# Nanobody mutations against a Family 25 carbohydrate binding domain

The target is a Family 25 carbohydrate binding domain from Pelotomaculum.

Target sequence: MYNQGWSDQQRGVQVKALNPQASDITVYYTGLLNKAGATQVFLHAGFGDPKHWSITEDYRMQRTPEGWKKSFNMEDHTVSFCFRDSGNNWDNNNGNNWTYRIT

Starting nanobody (VHH) sequence: QVQLVESGGGLVQAGGSLRLSCAASGSISIFDRMGWYRQAPGKQREVVATSKKDGGTLYADSVKGRFTISRDNDKNTVDLQMNNLKPEDTADYYCRAVQSISGGRSIIYWGQGTQVTVSS

Folding the sequences together gives this model.
């Protein structure tokens, strides 16, 4: 019902929808890679079924004073994602990833 | 206002090929992405292939190795070459273009669709 987004404050991840239809969203990241001082963070996203990523993107995130952000268009009704730095260190929520779904 | 028009759909036997074309009424250079989506009867519309402005391409796993997306900036078209077609490829195929604007927002353009039927 609400396509506004959600927050995982413990792990430093927030999703905000940029419109009521959530056709564009912003992901904010302040988690483990940011706390470790990463100079580049990438949002690795898979659209579609969380267990069968059909379209994947590797977005370079924009640095902010608080951490990192990336706005993008929802290619499908569901996006699953995690983060990596330039050194191939990953923050994937202990293998669970994060998921946002348009309702 | 840019319009997208698909063509090239039709009836084809399994194992055959079709080439879909999406013609834009203006320059496609304004689009961050153009791609092809499909919707089979009773199912949600799904992404098939995306062509990014920087030259990158993305494919759904179900079509990798069989479908090829290509841009022609001079003709303002995005084509989808579909080879080794299967009955499960039967769907309405839609062209979609994404134009990024300020604030992280996008304008989304859709074509009217072209029907592809793959008989067994």
């Amino acid at each position: 019902m609400y396509n506004q987004g959600w927050s995982d404050q413990q792990r430093g991840v927030q999703v905000k929808a940029l419109n009521p239809q959530a056709s564009d969203i912003t992901v904010y990241y302040t988690g483990l890679l940011n706390k470790a001082g990463a100079t580049q963070v990438f949002l690795h996203a898979g659209f579609g079924d969380p267990k069968h990523w059909s379209i994947t993107e590797d977005y370079r995130m924009q640095r902010t004073p608080e951490g990192w952000k990336k706005s993008f268009n929802m290619e499908d009704h569901t996006v699953s994602f995690c983060f990596r730095d330039s050194g191939n260190n990953w923050d994937n929520n202990n293998g669970n990833n994060w998921t946002y779904r348009i309702t | 206002q840019v319009q997208l028009v698909e063509s090239g759909g039709g009836l084809v036997q399994a194992g055959g090929s079709l080439r879909l074309s999406c013609a834009a009424s203006g320059s496609i250079s304004i689009f961050d992405r153009m791609g092809w989506y499909r919707q089979a009867p009773g199912k949600q519309r799904e992404v098939v292939a995306t062509s990014k402005k920087d030259g990158g391409t993305l494919y759904a796993d179900s079509v990798k190795g069989r479908f090829t997306i290509s841009r022609d900036n001079d003709k303002n078209t995005v084509d989808l070459q579909m080879n080794n077609l299967k009955p499960e490829d039967t769907a309405d195929y839609y062209c979609r273009a994404v134009q990024s604007i300020s604030g992280g927002r996008s304008i989304i353009y859709w074509g009217q669709g072209t029907q592809v039927t793959v008989s067994s």

The target site spans strand residues Asp24, Ile55 to Glu57, Tyr59 and Ser71 to Asn73, and loop residues Leu18, Asn19, Ser23, His52, Ser54 and Met74 to His77. Numbering is sequential along each chain and follows no antibody scheme.

However plausible they look, the structures and binding effects here are all computed, not measured. Each candidate adds one mutation to the running best. At first that is the starting nanobody, which cannot be placed reliably on the target.

## Candidate 1: R96K

Compared with the running best, the binder carrying R96K shows a predicted loss of affinity. Lysine keeps the positive charge at this CDR3 position but has fewer hydrogen-bonding options than arginine. Neither version has a dependable pose, so the cause is unclear.

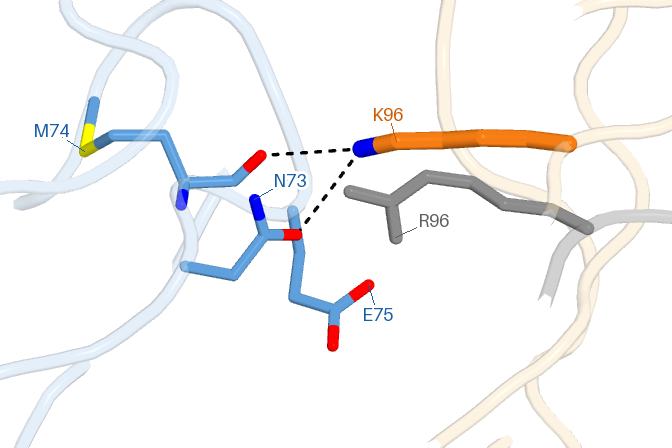
R96K near target Asn73, Met74 and Glu75, with the old side chain gray, the new one orange and target residues blue. Only one of the repeated predictions is pictured each time, with dashes for its possible hydrogen bonds; the discussion ignores those that don't recur across predictions.

## Candidate 2: G104T

With G104T, the binder's predicted affinity falls. A branched threonine restricts the CDR3 backbone where glycine leaves it free. That may be the cost, though the complex is too uncertain to tell.

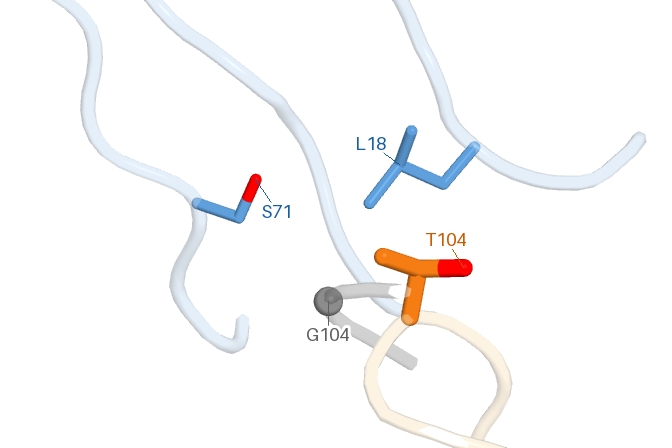
G104T with target Leu18 and Ser71.

## Candidate 3: K52R

K52R is predicted to hurt binding. This CDR2 side chain stays positive while its tip becomes broader. The binder's placement remains unresolved, so no contact explains the loss.

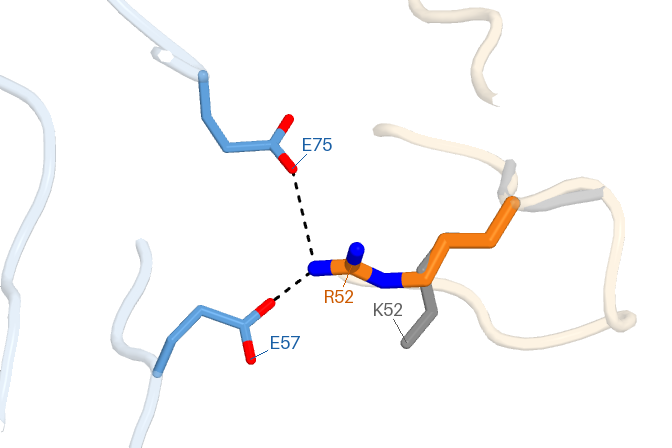
K52R with target Glu57 and Glu75, the old binder overlaid on the new pose.

## Candidate 4: R96M

What R96M produces is weaker predicted binding. Methionine keeps a long side chain in CDR3 but drops the charge, and no reliable pose emerges. Taken with the lysine result, this suggests that neither length nor charge alone replaces arginine.

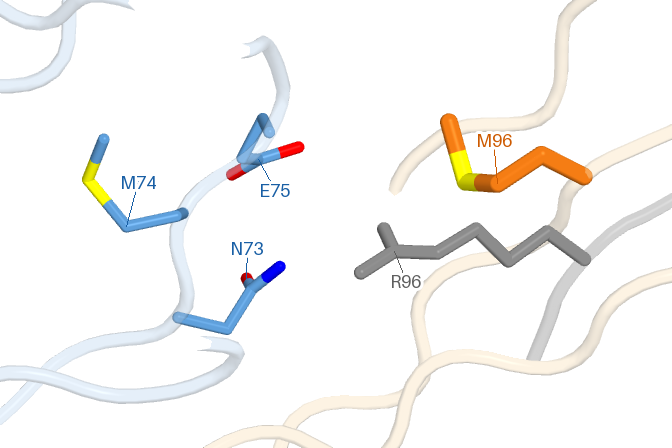
R96M with target Asn73, Met74 and Glu75.

## Candidate 5: I107T

The binder carrying I107T shows about the same predicted affinity as the running best. A smaller, more polar residue at this CDR3 position leaves the pose unsettled, and Ile107 is retained.

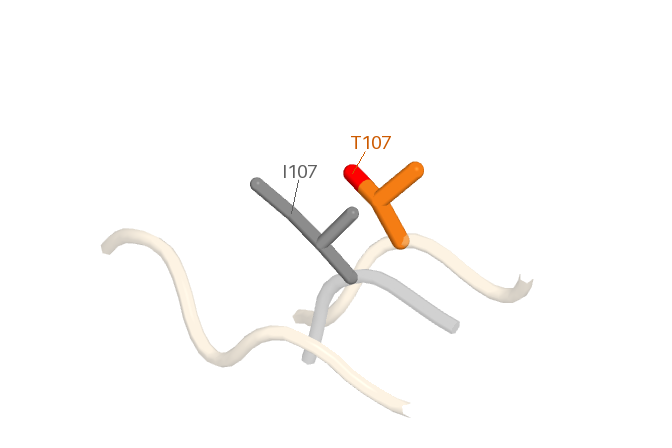
I107T, with no target residue close enough to draw.

## Candidate 6: S106R

When S106R is introduced, modelled affinity drops. A small hydroxyl side chain in CDR3 becomes a long, charged one. The added bulk may be awkward, but there are no trustworthy contacts to check.

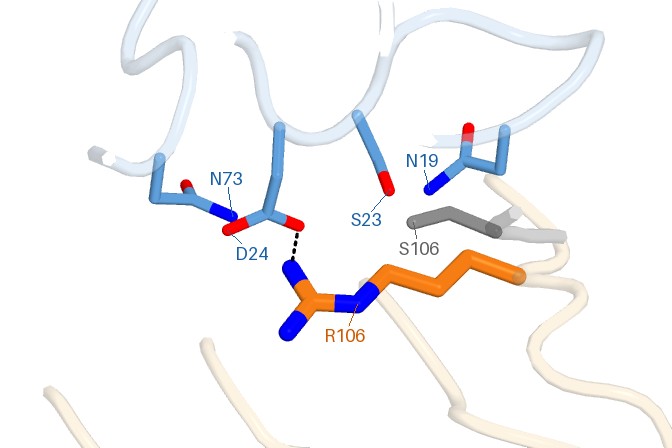
S106R with target Asn19, Ser23, Asp24 and Asn73, the old binder overlaid on the new pose.

## Candidate 7: R96L

R96L is computed to impair binding. Leucine offers neither charge nor side-chain hydrogen bonds, and the docking stays ambiguous. Like lysine and methionine, it lacks arginine's guanidinium group, which may be what this CDR3 position needs.

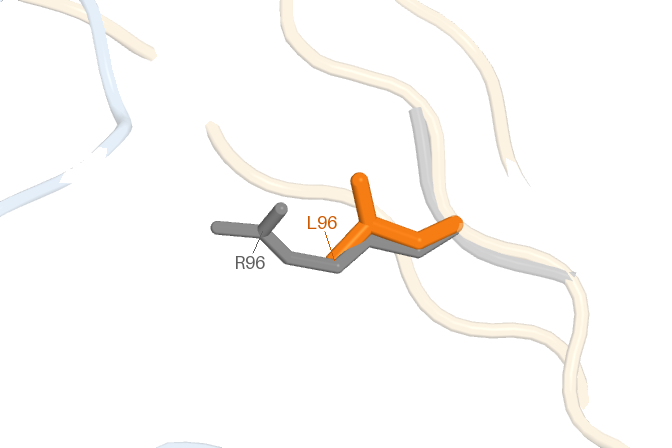
R96L, with the old binder overlaid on the new pose and no target residue near enough to draw.

## Candidate 8: S106D

S106D yields weaker predicted binding, again without a settled pose. Both a positive and a negative replacement fall short of the binder's serine, hinting that a small, neutral residue suits this spot.

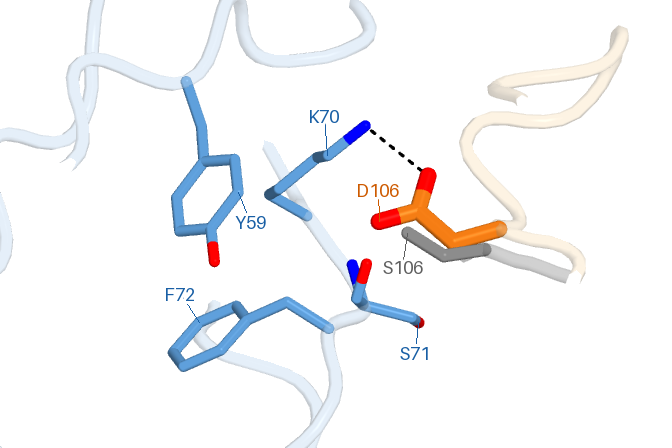
S106D with target Tyr59, Lys70, Ser71 and Phe72, the old binder overlaid on the new pose.

## Candidate 9: R33V

Against the running best, the binder carrying R33V loses predicted affinity. Valine removes a long, positive side chain from CDR1. That could matter at a site with several acidic residues, but the uncertain pose cannot confirm it. The starting sequence remains the running best.

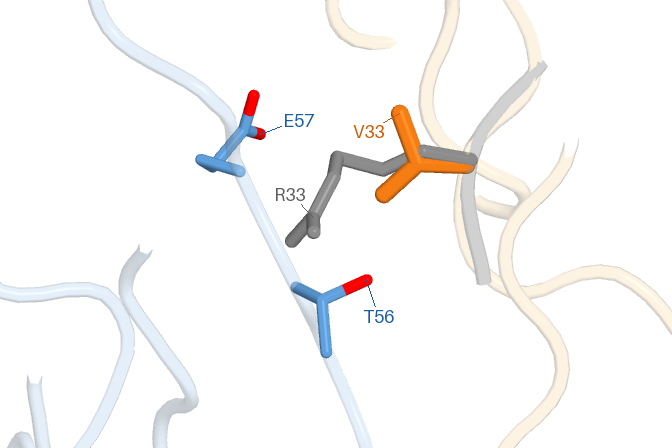
R33V with target Thr56 and Glu57.

## Candidate 10: T50R

With T50R, the binder's predicted affinity rises, and a well-defined pose appears. The new CDR2 arginine forms salt bridges with target Glu57 and Glu75 and also lies against Glu75. Threonine is short and neutral, whereas arginine has the reach and charge to engage both carboxylates, which probably anchors the binder. T50R is carried forward.

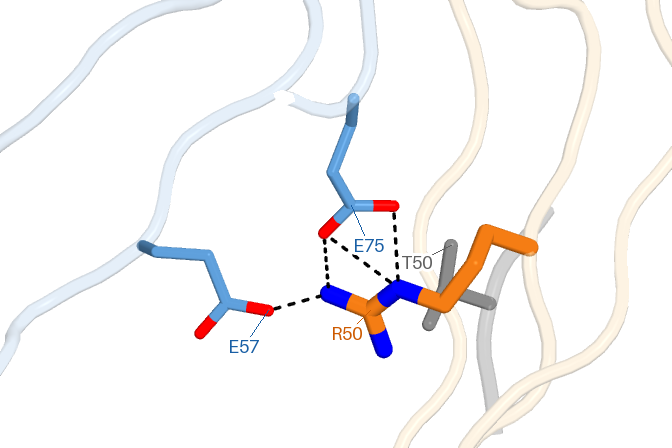
T50R with target Glu57 and Glu75.

## Candidate 11: Y59V

Y59V is predicted to help binding greatly. Both the old tyrosine and the new valine at this CDR2 position only graze target Ser54 and Ile55, so their own contacts do not explain the gain.

Elsewhere, binder Arg50 acquires a hydrogen bond to the backbone of target Thr56. Removing the large ring may let CDR2 sit better against that strand. The running best becomes T50R/Y59V.

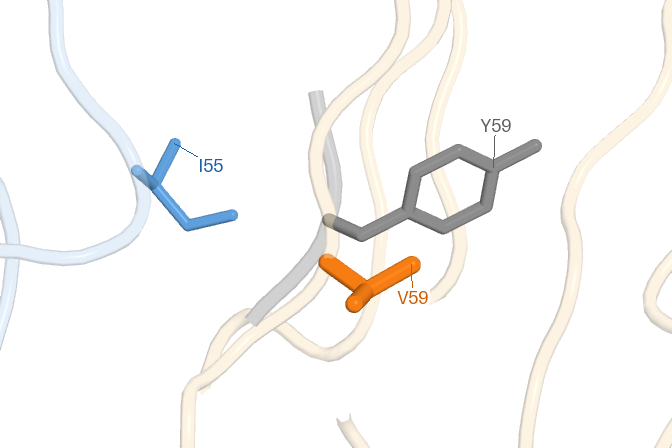
Y59V with target Ile55.

## Candidate 12: S106G

What S106G produces is much weaker predicted binding. In the running best, CDR3 Ser106 hydrogen-bonds to target Asp24 through both its backbone and its side chain. Glycine keeps neither bond and only brushes Asp24.

The wider interface shifts too. Binder Arg50 loses its bond to the target's Thr56 backbone and its packing with Glu75, and binder Val98 comes off target Asn73. Binder Arg33 gains a hydrogen bond to target Asn73, Arg96 a salt bridge with Glu75, and Arg105 packing against Asp24, but these do not compensate. Serine appears to hold the loop in place.

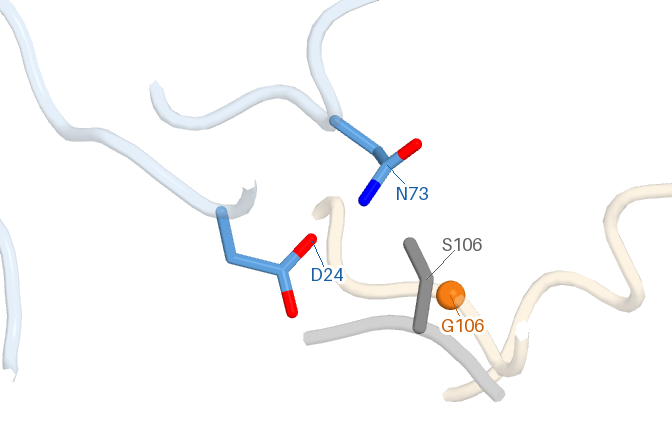
S106G with target Asp24 and Asn73.

## Candidate 13: S100Y

Compared with the running best, the binder carrying S100Y shows a predicted gain in affinity. The CDR3 serine has no consistent contact with the target. Tyrosine rests against target Phe72 and Asn73 and hydrogen-bonds to the Asn73 backbone, so its ring and hydroxyl seem well matched to this partly aromatic, partly polar patch.

Binder Ser106 also gains a hydrogen bond to target Asn73, and binder Arg50 now nestles against target Ile55 and Glu57. Binder Arg33 gives up its packing with target Glu75. The running best becomes T50R/Y59V/S100Y.

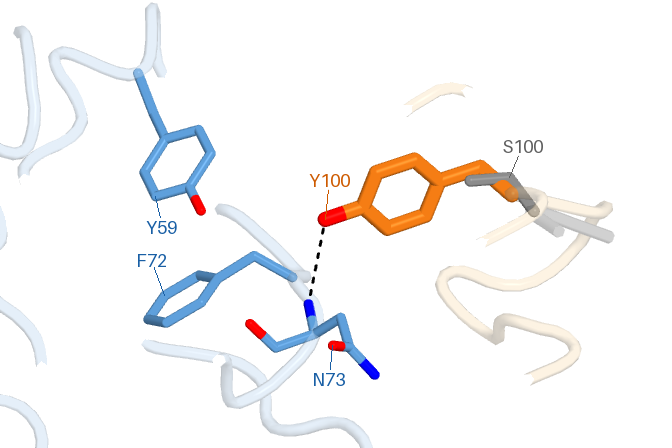
S100Y with target Tyr59, Phe72 and Asn73.

## Candidate 14: V59Y

When V59Y restores the original CDR2 tyrosine, predicted affinity falls. Either residue again makes only glancing contact with target Ser54 and Ile55. However, binder Arg50 loses its packing against target Glu57, and the backbone of binder Asp61 loses a hydrogen bond to target Ser54. This supports an indirect role for valine in seating its neighbors, and Val59 stays.

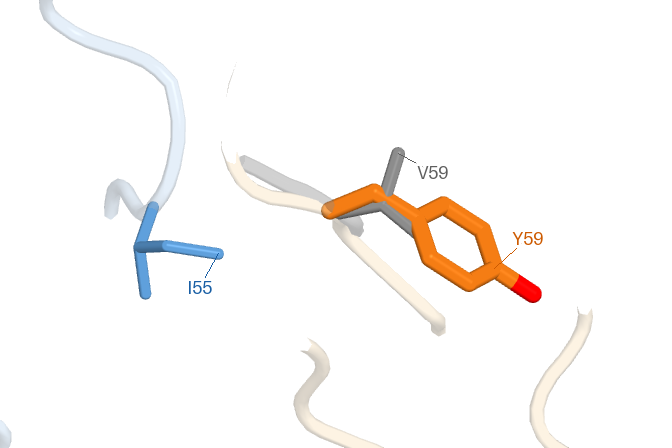
V59Y with target Ile55.

## Candidate 15: G104A

G104A is predicted to hurt binding. Glycine and alanine both skim target Leu18, Asp24 and Ser71, so the contacts offer no explanation. Since threonine is also unfavorable here, CDR3 may need a backbone shape or close clearance that glycine best allows.

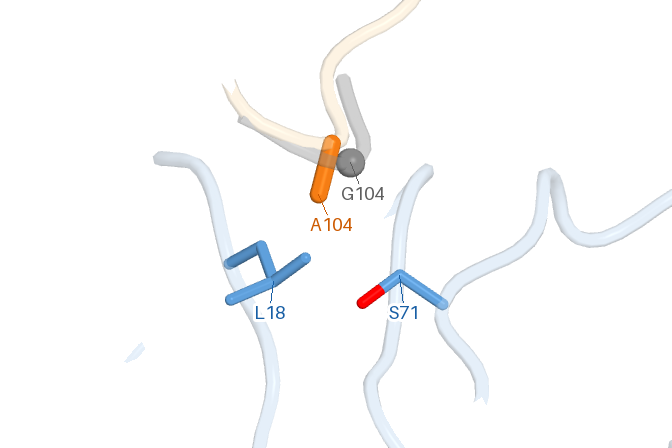
G104A with target Leu18 and Ser71.

## Candidate 16: S106Y

S106Y gives far weaker modelled binding. Binder Ser106 hydrogen-bonds to target Asp24 and Asn73, but with tyrosine the complex can no longer be placed with confidence. Tyrosine also has a hydroxyl, yet holds it at the end of a large ring that probably does not fit here.

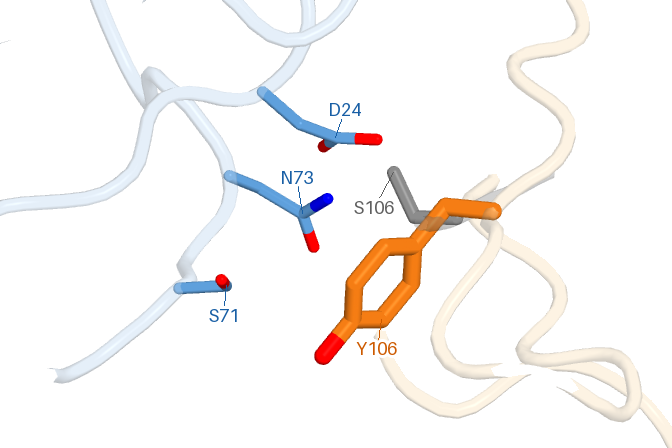
S106Y with target Asp24, Ser71 and Asn73.

## Candidate 17: R50T

Relative to the running best, the binder carrying R50T shows a large predicted loss of affinity. The CDR2 arginine forms salt bridges with target Glu57 and Glu75, bonds to the Thr56 backbone, and lies against Ile55 and both glutamates. Threonine reaches only Glu75, through packing and a hydrogen bond.

Binder Leu58 also parts from target Thr56, and binder Tyr100 from target Phe72. Binder Asp61 now bonds to the backbone of target Ser54 instead of its side chain, and binder Tyr37 gains a hydrogen bond to target Glu75. Even with Val59 and Tyr100 present, Arg50 appears to organize much of the interface, and it stays.

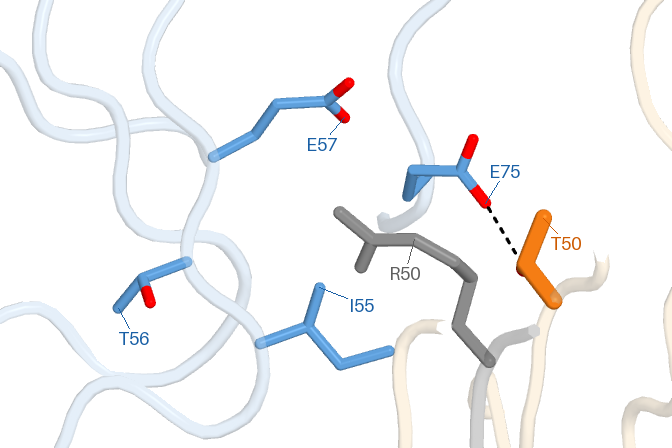
R50T with target Ile55, Thr56, Glu57 and Glu75.

## Candidate 18: S106A

With S106A, the binder's computed affinity declines. Alanine preserves the backbone hydrogen bond to target Asp24 and sits against target Asn73, but loses serine's side-chain bonds to both. This points to a contribution from the hydroxyl itself. The loss is milder than with tyrosine, or with glycine in an earlier background, perhaps because the backbone bond survives.

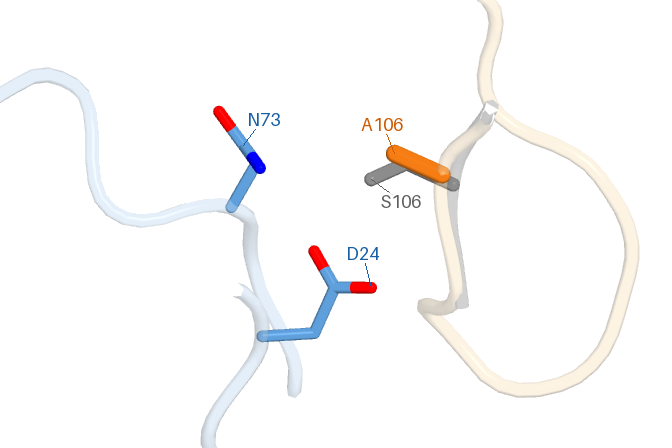
S106A with target Asp24 and Asn73.

## Candidate 19: R96N

R96N is predicted to hurt binding severely. CDR3 Arg96 hydrogen-bonds to target Asn73 and to the backbone of target Met74, and with asparagine no dependable pose remains. Asparagine is polar but probably too short to make those bonds. Together with the lysine, methionine and leucine results, this suggests a need for both arginine's reach and its multiple hydrogen-bond donors.

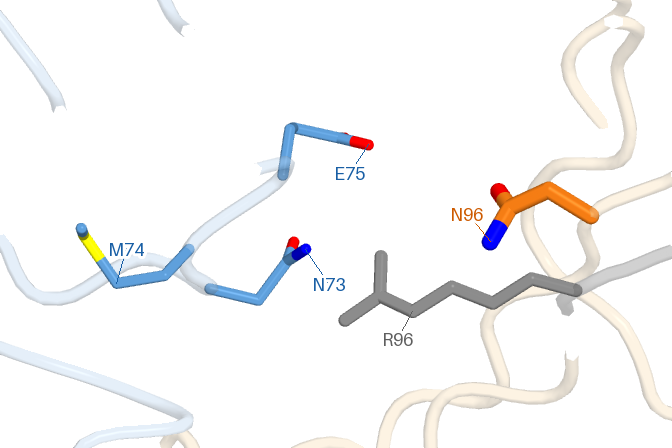
R96N with target Asn73, Met74 and Glu75.

## The overall best design

The best design is T50R/Y59V/S100Y. Its predicted binding is far better than that of the starting nanobody, and its interface is modelled with confidence.

Final sequence: QVQLVESGGGLVQAGGSLRLSCAASGSISIFDRMGWYRQAPGKQREVVARSKKDGGTLVADSVKGRFTISRDNDKNTVDLQMNNLKPEDTADYYCRAVQYISGGRSIIYWGQGTQVTVSS

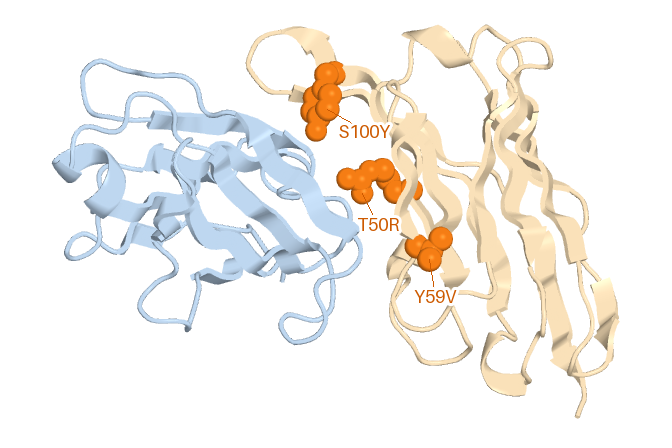
The whole final complex, with the target pale blue, the binder pale orange and the side chains changed by T50R/Y59V/S100Y as orange spheres.

## What this target wants from a binder

The predictions favor positive charge facing target Glu57 and Glu75. Binder Arg50 is the best-supported anchor, bridging both glutamates and bonding to the target's Thr56 backbone. In the final model, binder Arg33 also pairs with both glutamates, and binder Lys52 with Glu57. Valine at binder position 59 is preferred to tyrosine, apparently because it lets these CDR2 and nearby contacts settle.

Around target Asp24, Phe72 and Asn73, the predictions favor well-placed hydrogen bonds and aromatic packing from CDR3. That means arginine at binder position 96 to reach Asn73 and the Met74 backbone, tyrosine at 100 to cover Phe72 and Asn73, and serine at 106 to bond to Asp24 and Asn73. Glycine is preferred at 104, despite its slight contact.

Other modelled contacts are untested by mutation. Binder Tyr37, Gln44 and Val47 meet the target's Glu75 to His77 loop, and Val47, Leu58 and Asp61 meet its Ser54 to Thr56 stretch. Binder Val98 lies against target Asn73, and binder Arg105 against target Leu18.

The predictions argue against shortening or neutralizing the binder's arginines at 33, 50 and 96, adding a side chain at 104, or making Ser106 bulky, charged or hydroxyl-free. Even the charge-preserving swaps R96K and K52R lower predicted affinity in the starting nanobody, so side-chain shape seems to matter alongside charge.